A nanobody against a Bacillaceae LysR family regulator

The site on this DNA-binding transcriptional regulator is chemically mixed. A helical stretch places hydrophobic side chains beside lysines, and neighboring loops present both positive and negative charges. A binder must cover the nonpolar surface without stranding charged groups away from water.

Target sequence: MIKEGKYDLAIILDQKQEDPDLNFITIKEEQLVLVAKPDHHLVRFDHVSIKDLSGEKLIVTEQRCSYREIIENLYRSHAIRLEYSIELESIEAIKRCVSYGLGIAFLPLMTVVEEIKKGELACIPLSHPELNIYLQLVYHKKKWIPQSMQQLLNLLFLTGKS

Starting nanobody: QVKLQESGGGLVQPGESLTLSCAVSVRLNEDFQMGWYRQAPGKQREMVASISDTGNPIYLDSVKGRFTVSRDNTKNTVKLQMNSLKPEDTAIYYCNAIDISEYGALRYWGQGTQVTVSS

Backbone model:
Amino acid sequence: MIKEGKYDLAIILDQKQEDPDLNFITIKEEQLVLVAKPDHHLVRFDHVSIKDLSGEKLIVTEQRCSYREIIENLYRSHAIRLEYSIELESIEAIKRCVSYGLGIAFLPLMTVVEEIKKGELACIPLSHPELNIYLQLVYHKKKWIPQSMQQLLNLLFLTGKS
Amino acid sequence: QVKLQESGGGLVQPGESLTLSCAVSVRLNEDFQMGWYRQAPGKQREMVASISDTGNPIYLDSVKGRFTVSRDNTKNTVKLQMNSLKPEDTAIYYCNAIDISEYGALRYWGQGTQVTVSS
């Protein structure tokens, strides 16, 4: 969308990436976490590998979501068949289904922090570099941008440098 | 960073009780999920009990009704009361802290304390 000139500025939640026509500014580091009902059998371990997920039902977001592609690639690269039970449009619906034991789900940590603190959800202790994602501001390198957006960019550069 | 120090381990007879304590180097608040893990010889370390600030404790099935986890945020301590101990409870017990915030989840481990229940 930005490359086609339809938008001046976008905010995305994705892995770090490079593009010859675009600038990417990291606003916040974020983590994809694997959540389950609190007594799920994988929650009890201090470490779980990608291969331990074989046979687990995955509740997924709509295919348009960038981090769904991250998860699909992660499964493929470890030769694990992705087995999902349902596809939902709402993160809130996913959280409810996970809490009822219908499956496990990868979600951004910021969307589940409160449920984890309340003990309604628990993290399966899976760590992988590909699960690191970033809230990023994206704009075209050579496209003219309005003064107000330049002020926003200056503010973000100052914050990131300080 | 966060430092955890366990105490209270020892050698006991079957049926006896022990209380493990974990001293935490920072103020415990709602961001911390605390827990006890154990590692028996030749086995993967596994969660025995977990306690968040407001949620119900979670227990490994084999210890439900025998073990009780509690936390005292004002004293920065977490305790594991272990009753009716069995030889299969023999393990190194580790205190664990997970600092959960919108900025990430970081796991911290203590050095462990040995619990041995004679067979």

All structures and binding changes here come from prediction, with no laboratory measurement. Residues are numbered sequentially along each chain, without an antibody numbering scheme. Every substitution is in the binder, and each mutant is compared with the template, the best design so far.

At the outset, the binder's framework lies against the target loop from Arg44 to His47, while its CDR loops reach the helical stretch. Binder Asp31 forms a salt bridge with target Lys117.

1. Asparagine in place of Glu30 (CDR1), serine in place of Gly55 (CDR2) and aspartate in place of Ser101 (CDR3) are predicted to impair binding. All three positions touch the target only lightly, before and after, and binder Ile100 even gains packing on target Leu109. The contacts leave the decline unexplained, although a carboxylate beside the target's nonpolar Leu109 and Val113 may be costly.

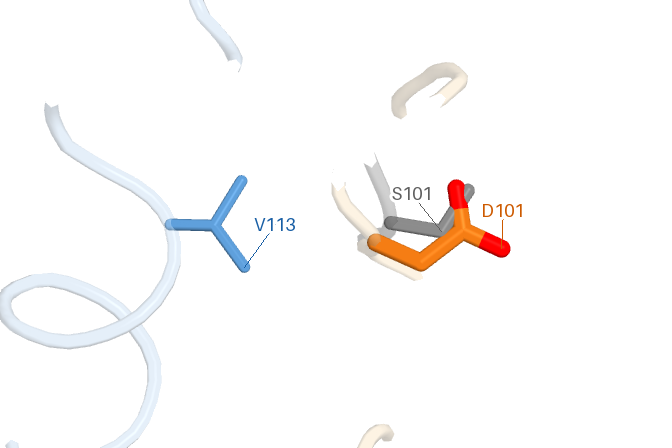
Aspartate in place of Ser101 near target Val113, with the old side chain gray, the new one orange and target residues blue. Only one of the repeated predictions is pictured each time, with dashes for its possible hydrogen bonds; the discussion ignores those that don't recur across predictions.

2. Aspartate in place of Ser52, with tyrosine for Glu102 and tryptophan for Arg107 in CDR3, is expected to reduce affinity sharply. In the template, Ser52 of CDR2 hydrogen-bonds to the backbone of target Lys117, the Glu102 backbone bonds to target Lys28, and Arg107 grazes target Cys123 and Pro125. The mutant has no reliable pose, so the cause cannot be located.

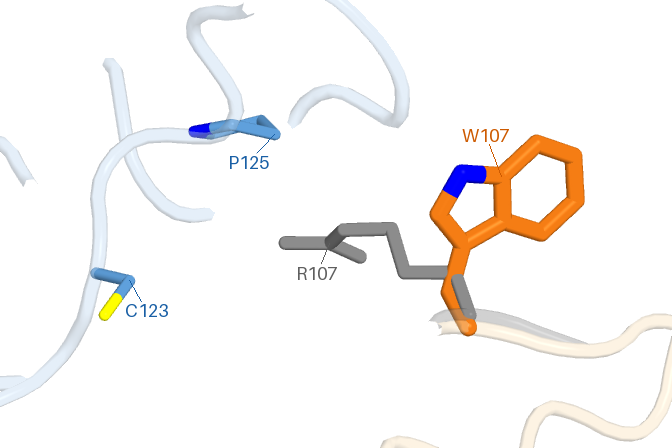
Tryptophan in place of Arg107 near target Cys123 and Pro125, with the mutant overlaid on the template's pose.

3. A mutant with threonine in place of Ile100, glutamate for Ser101 and aspartate for Gly104 is predicted to impair binding severely. Its placement is uncertain. Ile100 normally rests on target Val113 and Ile116, and the other two positions skim target Leu109, so making this part of CDR3 polar and acidic plausibly mismatches a hydrophobic surface.

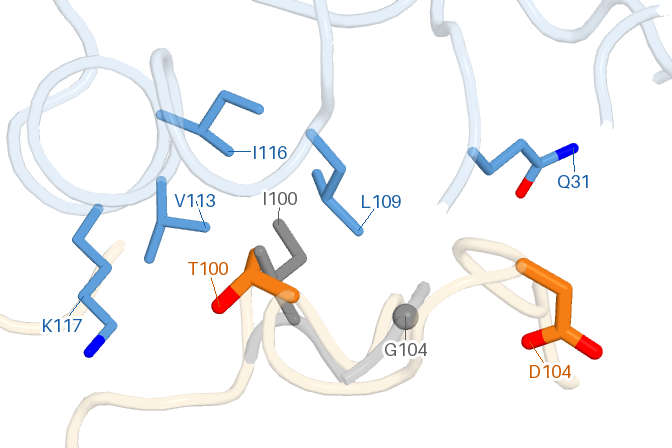
Threonine for Ile100 and aspartate for Gly104, with target Gln31, Leu109, Val113, Ile116 and Lys117.

4. Tyrosine in place of Ile58 and asparagine in place of Tyr103 are expected to reduce affinity greatly. The original residues pack against target Pro38 and Lys28, from CDR2 and CDR3 respectively. With no dependable model of the complex, the effect of adding a ring at one site cannot be separated from removing one at the other.

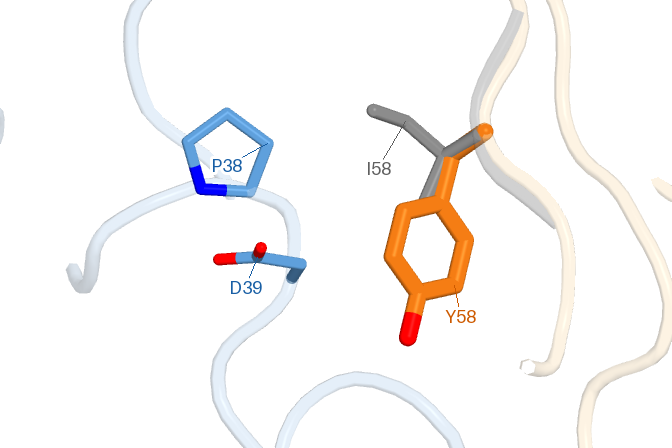
Tyrosine in place of Ile58 near target Pro38 and Asp39, superimposed on the template's pose.

5. Phenylalanine in place of Ser52, with glycine for both Thr54 and Ala105, is predicted to impair binding heavily. No convincing pose emerges. Phenylalanine cannot make the serine's hydrogen bond, and the glycines remove side chains that brush target Lys117 and Lys118 (Thr54) and Leu109 (Ala105). Looser loops may also contribute.

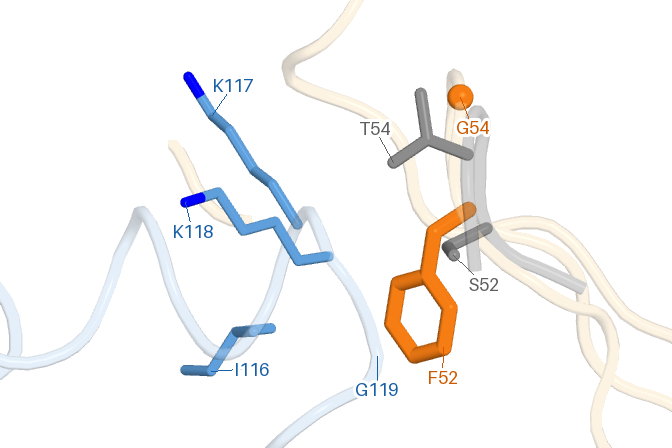
Phenylalanine for Ser52 and glycine for Thr54 beside target residues Ile116 to Gly119.

6. Glutamate in place of Gly55, on its own, is expected to reduce affinity sharply. The glycine just reaches target Lys118, which might seem to invite an acidic partner, yet the mutant cannot be placed with confidence. Since the serine mutant also declines, CDR2 may need glycine's small size or backbone freedom here.

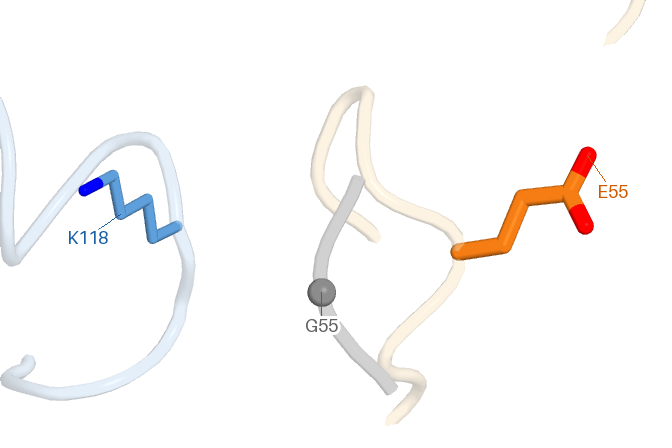
Glutamate in place of Gly55 near target Lys118, laid over the template's pose.

7. Valine in place of Thr54, tyrosine for Ile100 and phenylalanine for Tyr103 leave predicted binding about the same. Val54 now packs on target Lys118, and Tyr100 adds target Leu109 to the contacts with Val113 and Ile116. Phe103, however, leaves target Lys28 and only grazes target Glu30. Gains and losses may cancel, and the starting design remains the template.

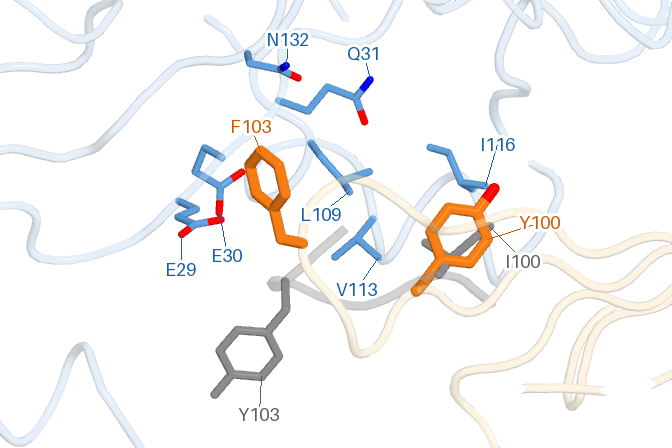
Tyrosine for Ile100 and phenylalanine for Tyr103, with target residues including Glu30, Leu109, Val113 and Ile116.

8. Arginine in place of Gly104 and tyrosine in place of Ala105 are predicted to improve binding. Where alanine only skims target Leu109, Tyr105 packs against both Leu109 and Cys123, while position 104 stays peripheral. Binder Tyr103 also gains target Met110 and Val113, and Ile100 gains target Lys117. Fuller coverage of nonpolar surface is a likely explanation, though neither substitution is tested alone. This mutant becomes the template.

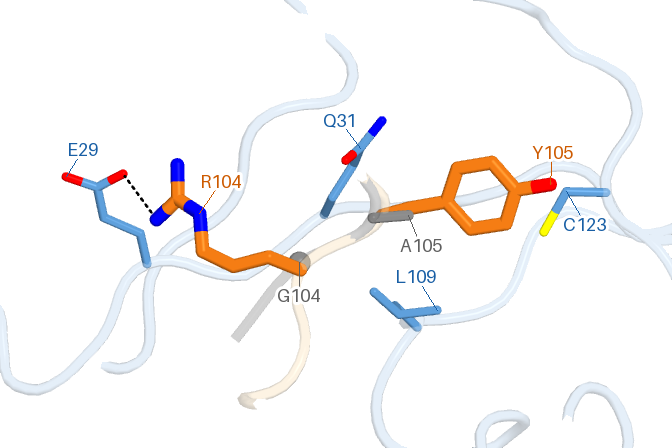
Tyrosine for Ala105 and arginine for Gly104, with target Glu29, Gln31, Leu109 and Cys123.

9. Aspartate in place of Glu30, valine for Arg104 and phenylalanine for Tyr105 are expected to reduce affinity. Asp30 adds a salt bridge to its packing on target Lys117, and Val104 remains marginal. Phe105 keeps target Cys123 and bonds through its backbone to target Gln31, but stops packing on Leu109. That loss may outweigh the new polar contacts.

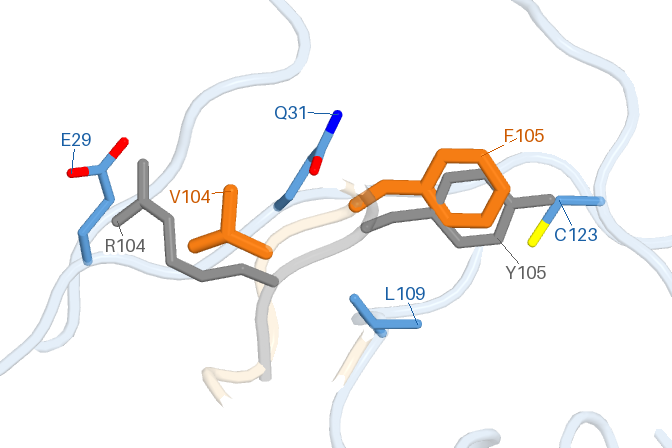
Phenylalanine for Tyr105 and valine for Arg104, with target Glu29, Gln31, Leu109 and Cys123.

10. Histidine in place of Tyr103 has little effect on predicted binding and is not kept. The smaller ring retains target Lys28 but gives up Met110 and Val113, while binder Ile100 picks up target Leu109. Either that compensates, or the tyrosine's extra reach contributes little.

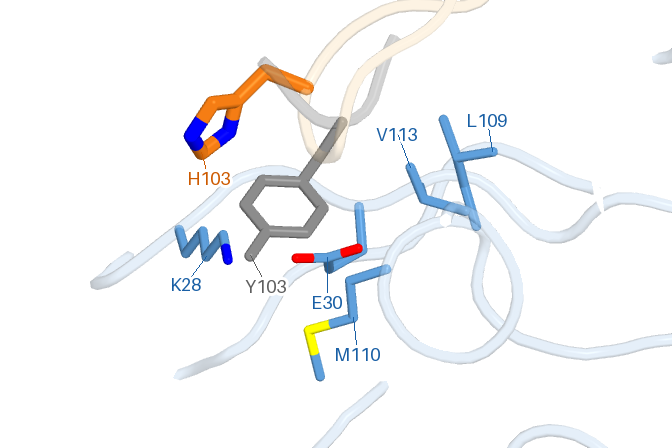
Histidine in place of Tyr103, with target Lys28, Glu30, Leu109, Met110 and Val113.

11. Tyrosine in place of Glu30, phenylalanine for Ser52 and methionine for Arg104 are predicted to impair binding. Phe52 packs on target Ile116, Lys117 and Gly119, where this template's serine makes only light contact, and Met104 reaches target Glu29 and Glu30. However, position 30 loosens from target Lys117, and binder Gln33 loses its packing and hydrogen bond to target Ile116. The ring at 52 may crowd out that glutamine.

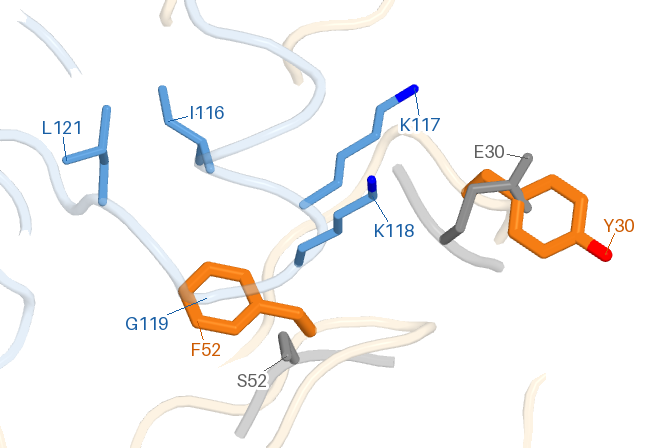
Phenylalanine for Ser52 and tyrosine for Glu30, with target Ile116 to Gly119 and Leu121.

12. With asparagine in place of Tyr103 and aspartate in place of Tyr105, the mutant is expected to reduce affinity. The new side chains hydrogen-bond to target Gln31 and Ser127, respectively, but the rings' packing on target Lys28, Leu109, Met110, Val113 and Cys123 disappears. Binder Gln33 again loses target Ile116. Polar contacts appear to be poor replacements for this nonpolar coverage.

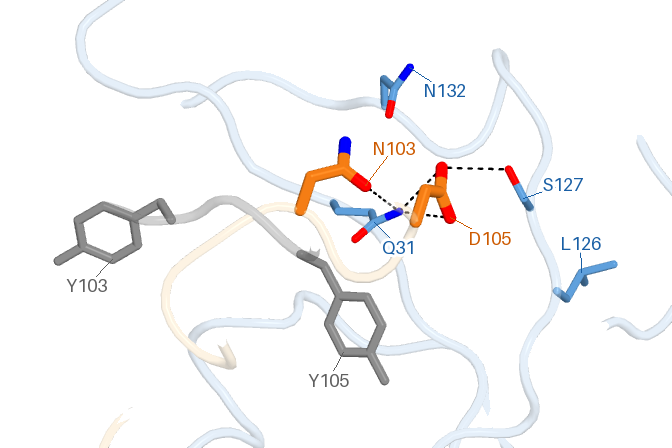
Asparagine for Tyr103 and aspartate for Tyr105 near target Gln31, Leu126, Ser127 and Asn132, with the template overlaid on the mutant's pose.

13. Tyrosine in place of Glu30 and aspartate in place of Ile58 are predicted to impair binding severely. The replaced residues pack on target Lys117 and Pro38, respectively, and the mutant lacks a trustworthy pose. Tyr30 is also present in the milder decline of mutant 11, which casts suspicion on Asp58, a negative charge near target Pro38 and Asp39.

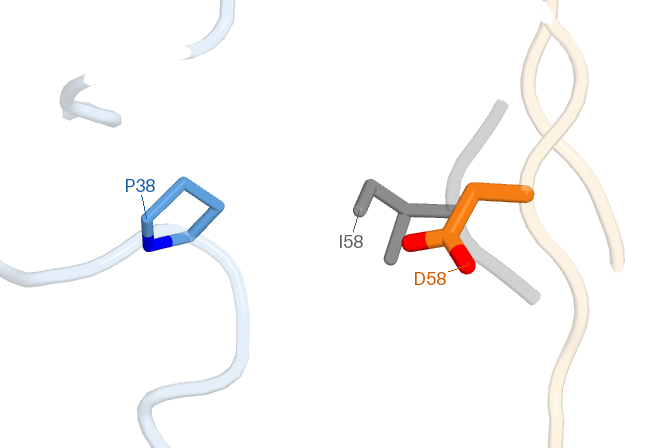
Aspartate in place of Ile58 beside target Pro38.

14. Aspartate in place of Ser52, now alone, is expected to reduce affinity. The serine lightly touches target Lys117, Lys118 and Gly119; aspartate only grazes Lys117 and forms no salt bridge. Binder Ile58 loses target Pro38, and Tyr103 loses target Met110 and Val113. A carboxylate probably sits badly near the backbone carbonyls at this helix end, unsettling the wider interface.

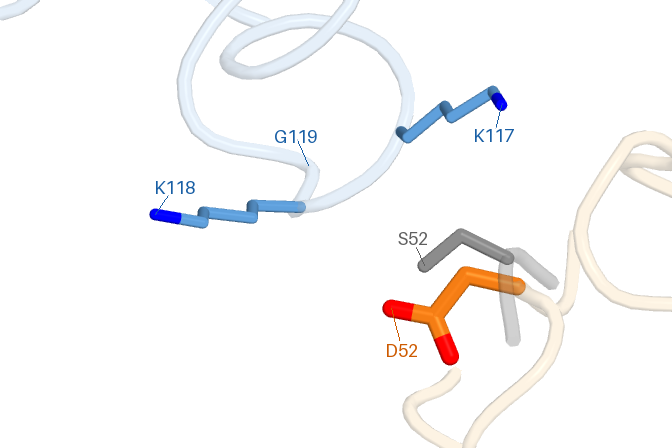
Aspartate in place of Ser52, with target Lys117, Lys118 and Gly119.

15. Leucine in place of Ile100 is predicted to improve binding, and is carried forward. Both isomers pack on target Ile116 and Lys117, so the contacts do not account for the gain. Leucine branches farther from the backbone and may fit the helix surface more comfortably.

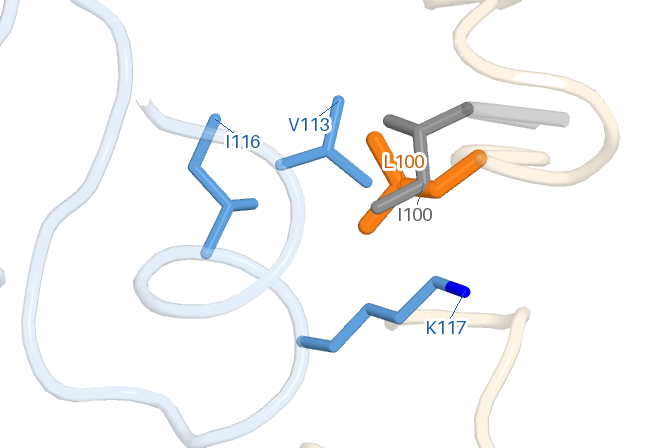
Leucine in place of Ile100, with target Val113, Ile116 and Lys117.

16. Valine in place of both Gln33 (CDR1) and Ser52, with arginine for Asn56 (CDR2), is expected to enhance affinity. Val52 turns the serine's light touch into packing on target Lys117, Lys118 and Gly119, and binder Asp31 gains packing on Lys117. Position 33 is marginal before and after, and position 56 has no persistent contact. A compact nonpolar group plausibly suits the helix end, but the substitutions share the credit. All three enter the template.

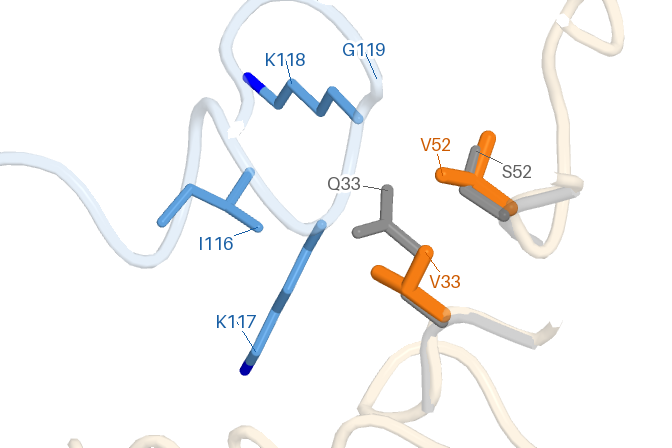
Valine for Ser52 and for Gln33 beside target Ile116 to Gly119.

17. Glutamate in place of Asp31 and glutamine in place of Ile58 leave expected affinity essentially unchanged. Glu31 preserves the salt bridge to target Lys117 without the packing, and Gln58 keeps target Pro38 but not Asp39. The main interactions apparently suffice, and the template stays.

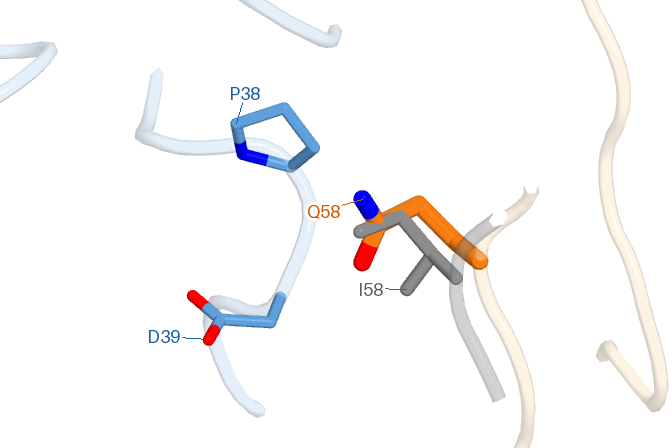
Glutamine in place of Ile58 near target Pro38 and Asp39.

18. Lysine in place of Arg104 makes no appreciable difference to predicted binding. Both are long, positively charged and only brush target Leu109, suggesting that arginine's particular head group is dispensable. Arginine is retained.

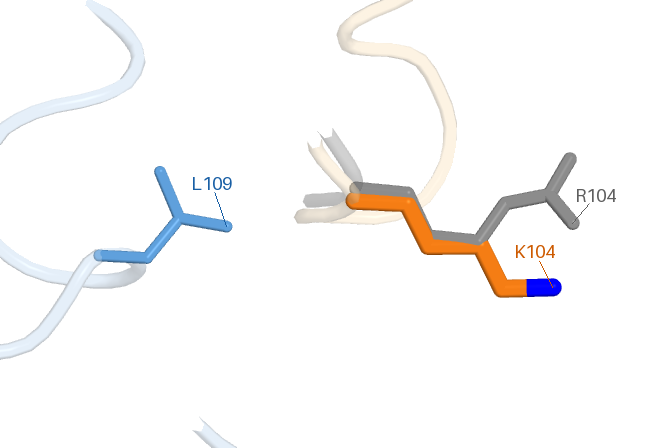
Lysine in place of Arg104 near target Leu109.

The best design overall is mutant 16, carrying Val33, Val52, Arg56, Leu100, Arg104 and Tyr105. Its interface is modelled confidently, and its predicted binding is far better than that of the starting design.

Final nanobody: QVKLQESGGGLVQPGESLTLSCAVSVRLNEDFVMGWYRQAPGKQREMVASIVDTGRPIYLDSVKGRFTVSRDNTKNTVKLQMNSLKPEDTAIYYCNAIDLSEYRYLRYWGQGTQVTVSS

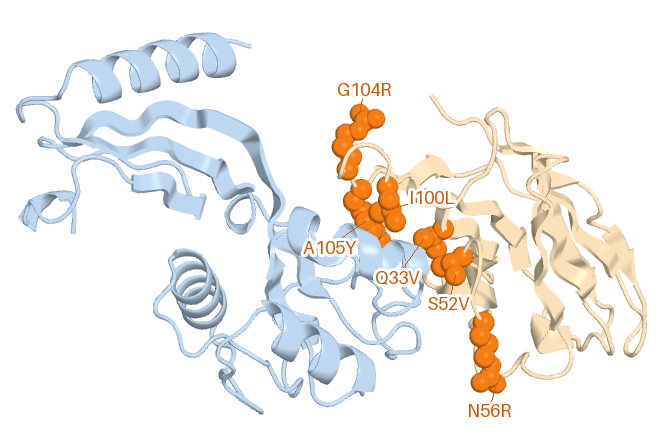
The final complex, with the target pale blue, the binder pale orange and side chains that differ from the start as orange spheres.

The predictions favor a binder that covers the target's helical stretch with well-fitted nonpolar groups. These are leucine at 100 against target Ile116 and Lys117, tyrosine at 105 against Leu109 and Cys123, and valine at 52 against Lys117 to Gly119. A ring at 103 suits the same face, with histidine serving about as well as tyrosine. Binder position 31 can use either acidic residue to pair with target Lys117, position 58 accepts isoleucine or glutamine against target Pro38, and 104 accepts either arginine or lysine.

The binder's framework supplies the rest of the modelled interface, although it is never varied. Its Gln44 packs on target Phe45, Met47 lies along target Val43 and Arg44, and Arg45 and Trp109 meet target Asp46, the arginine through a salt bridge.

The predictions argue most directly against acidic residues at binder positions 52 and 55, despite the nearby target lysines. Evidence from combined substitutions also disfavors phenylalanine at 52, aspartate or tyrosine at 58, and small polar or acidic side chains where CDR3 meets the target's hydrophobic surface.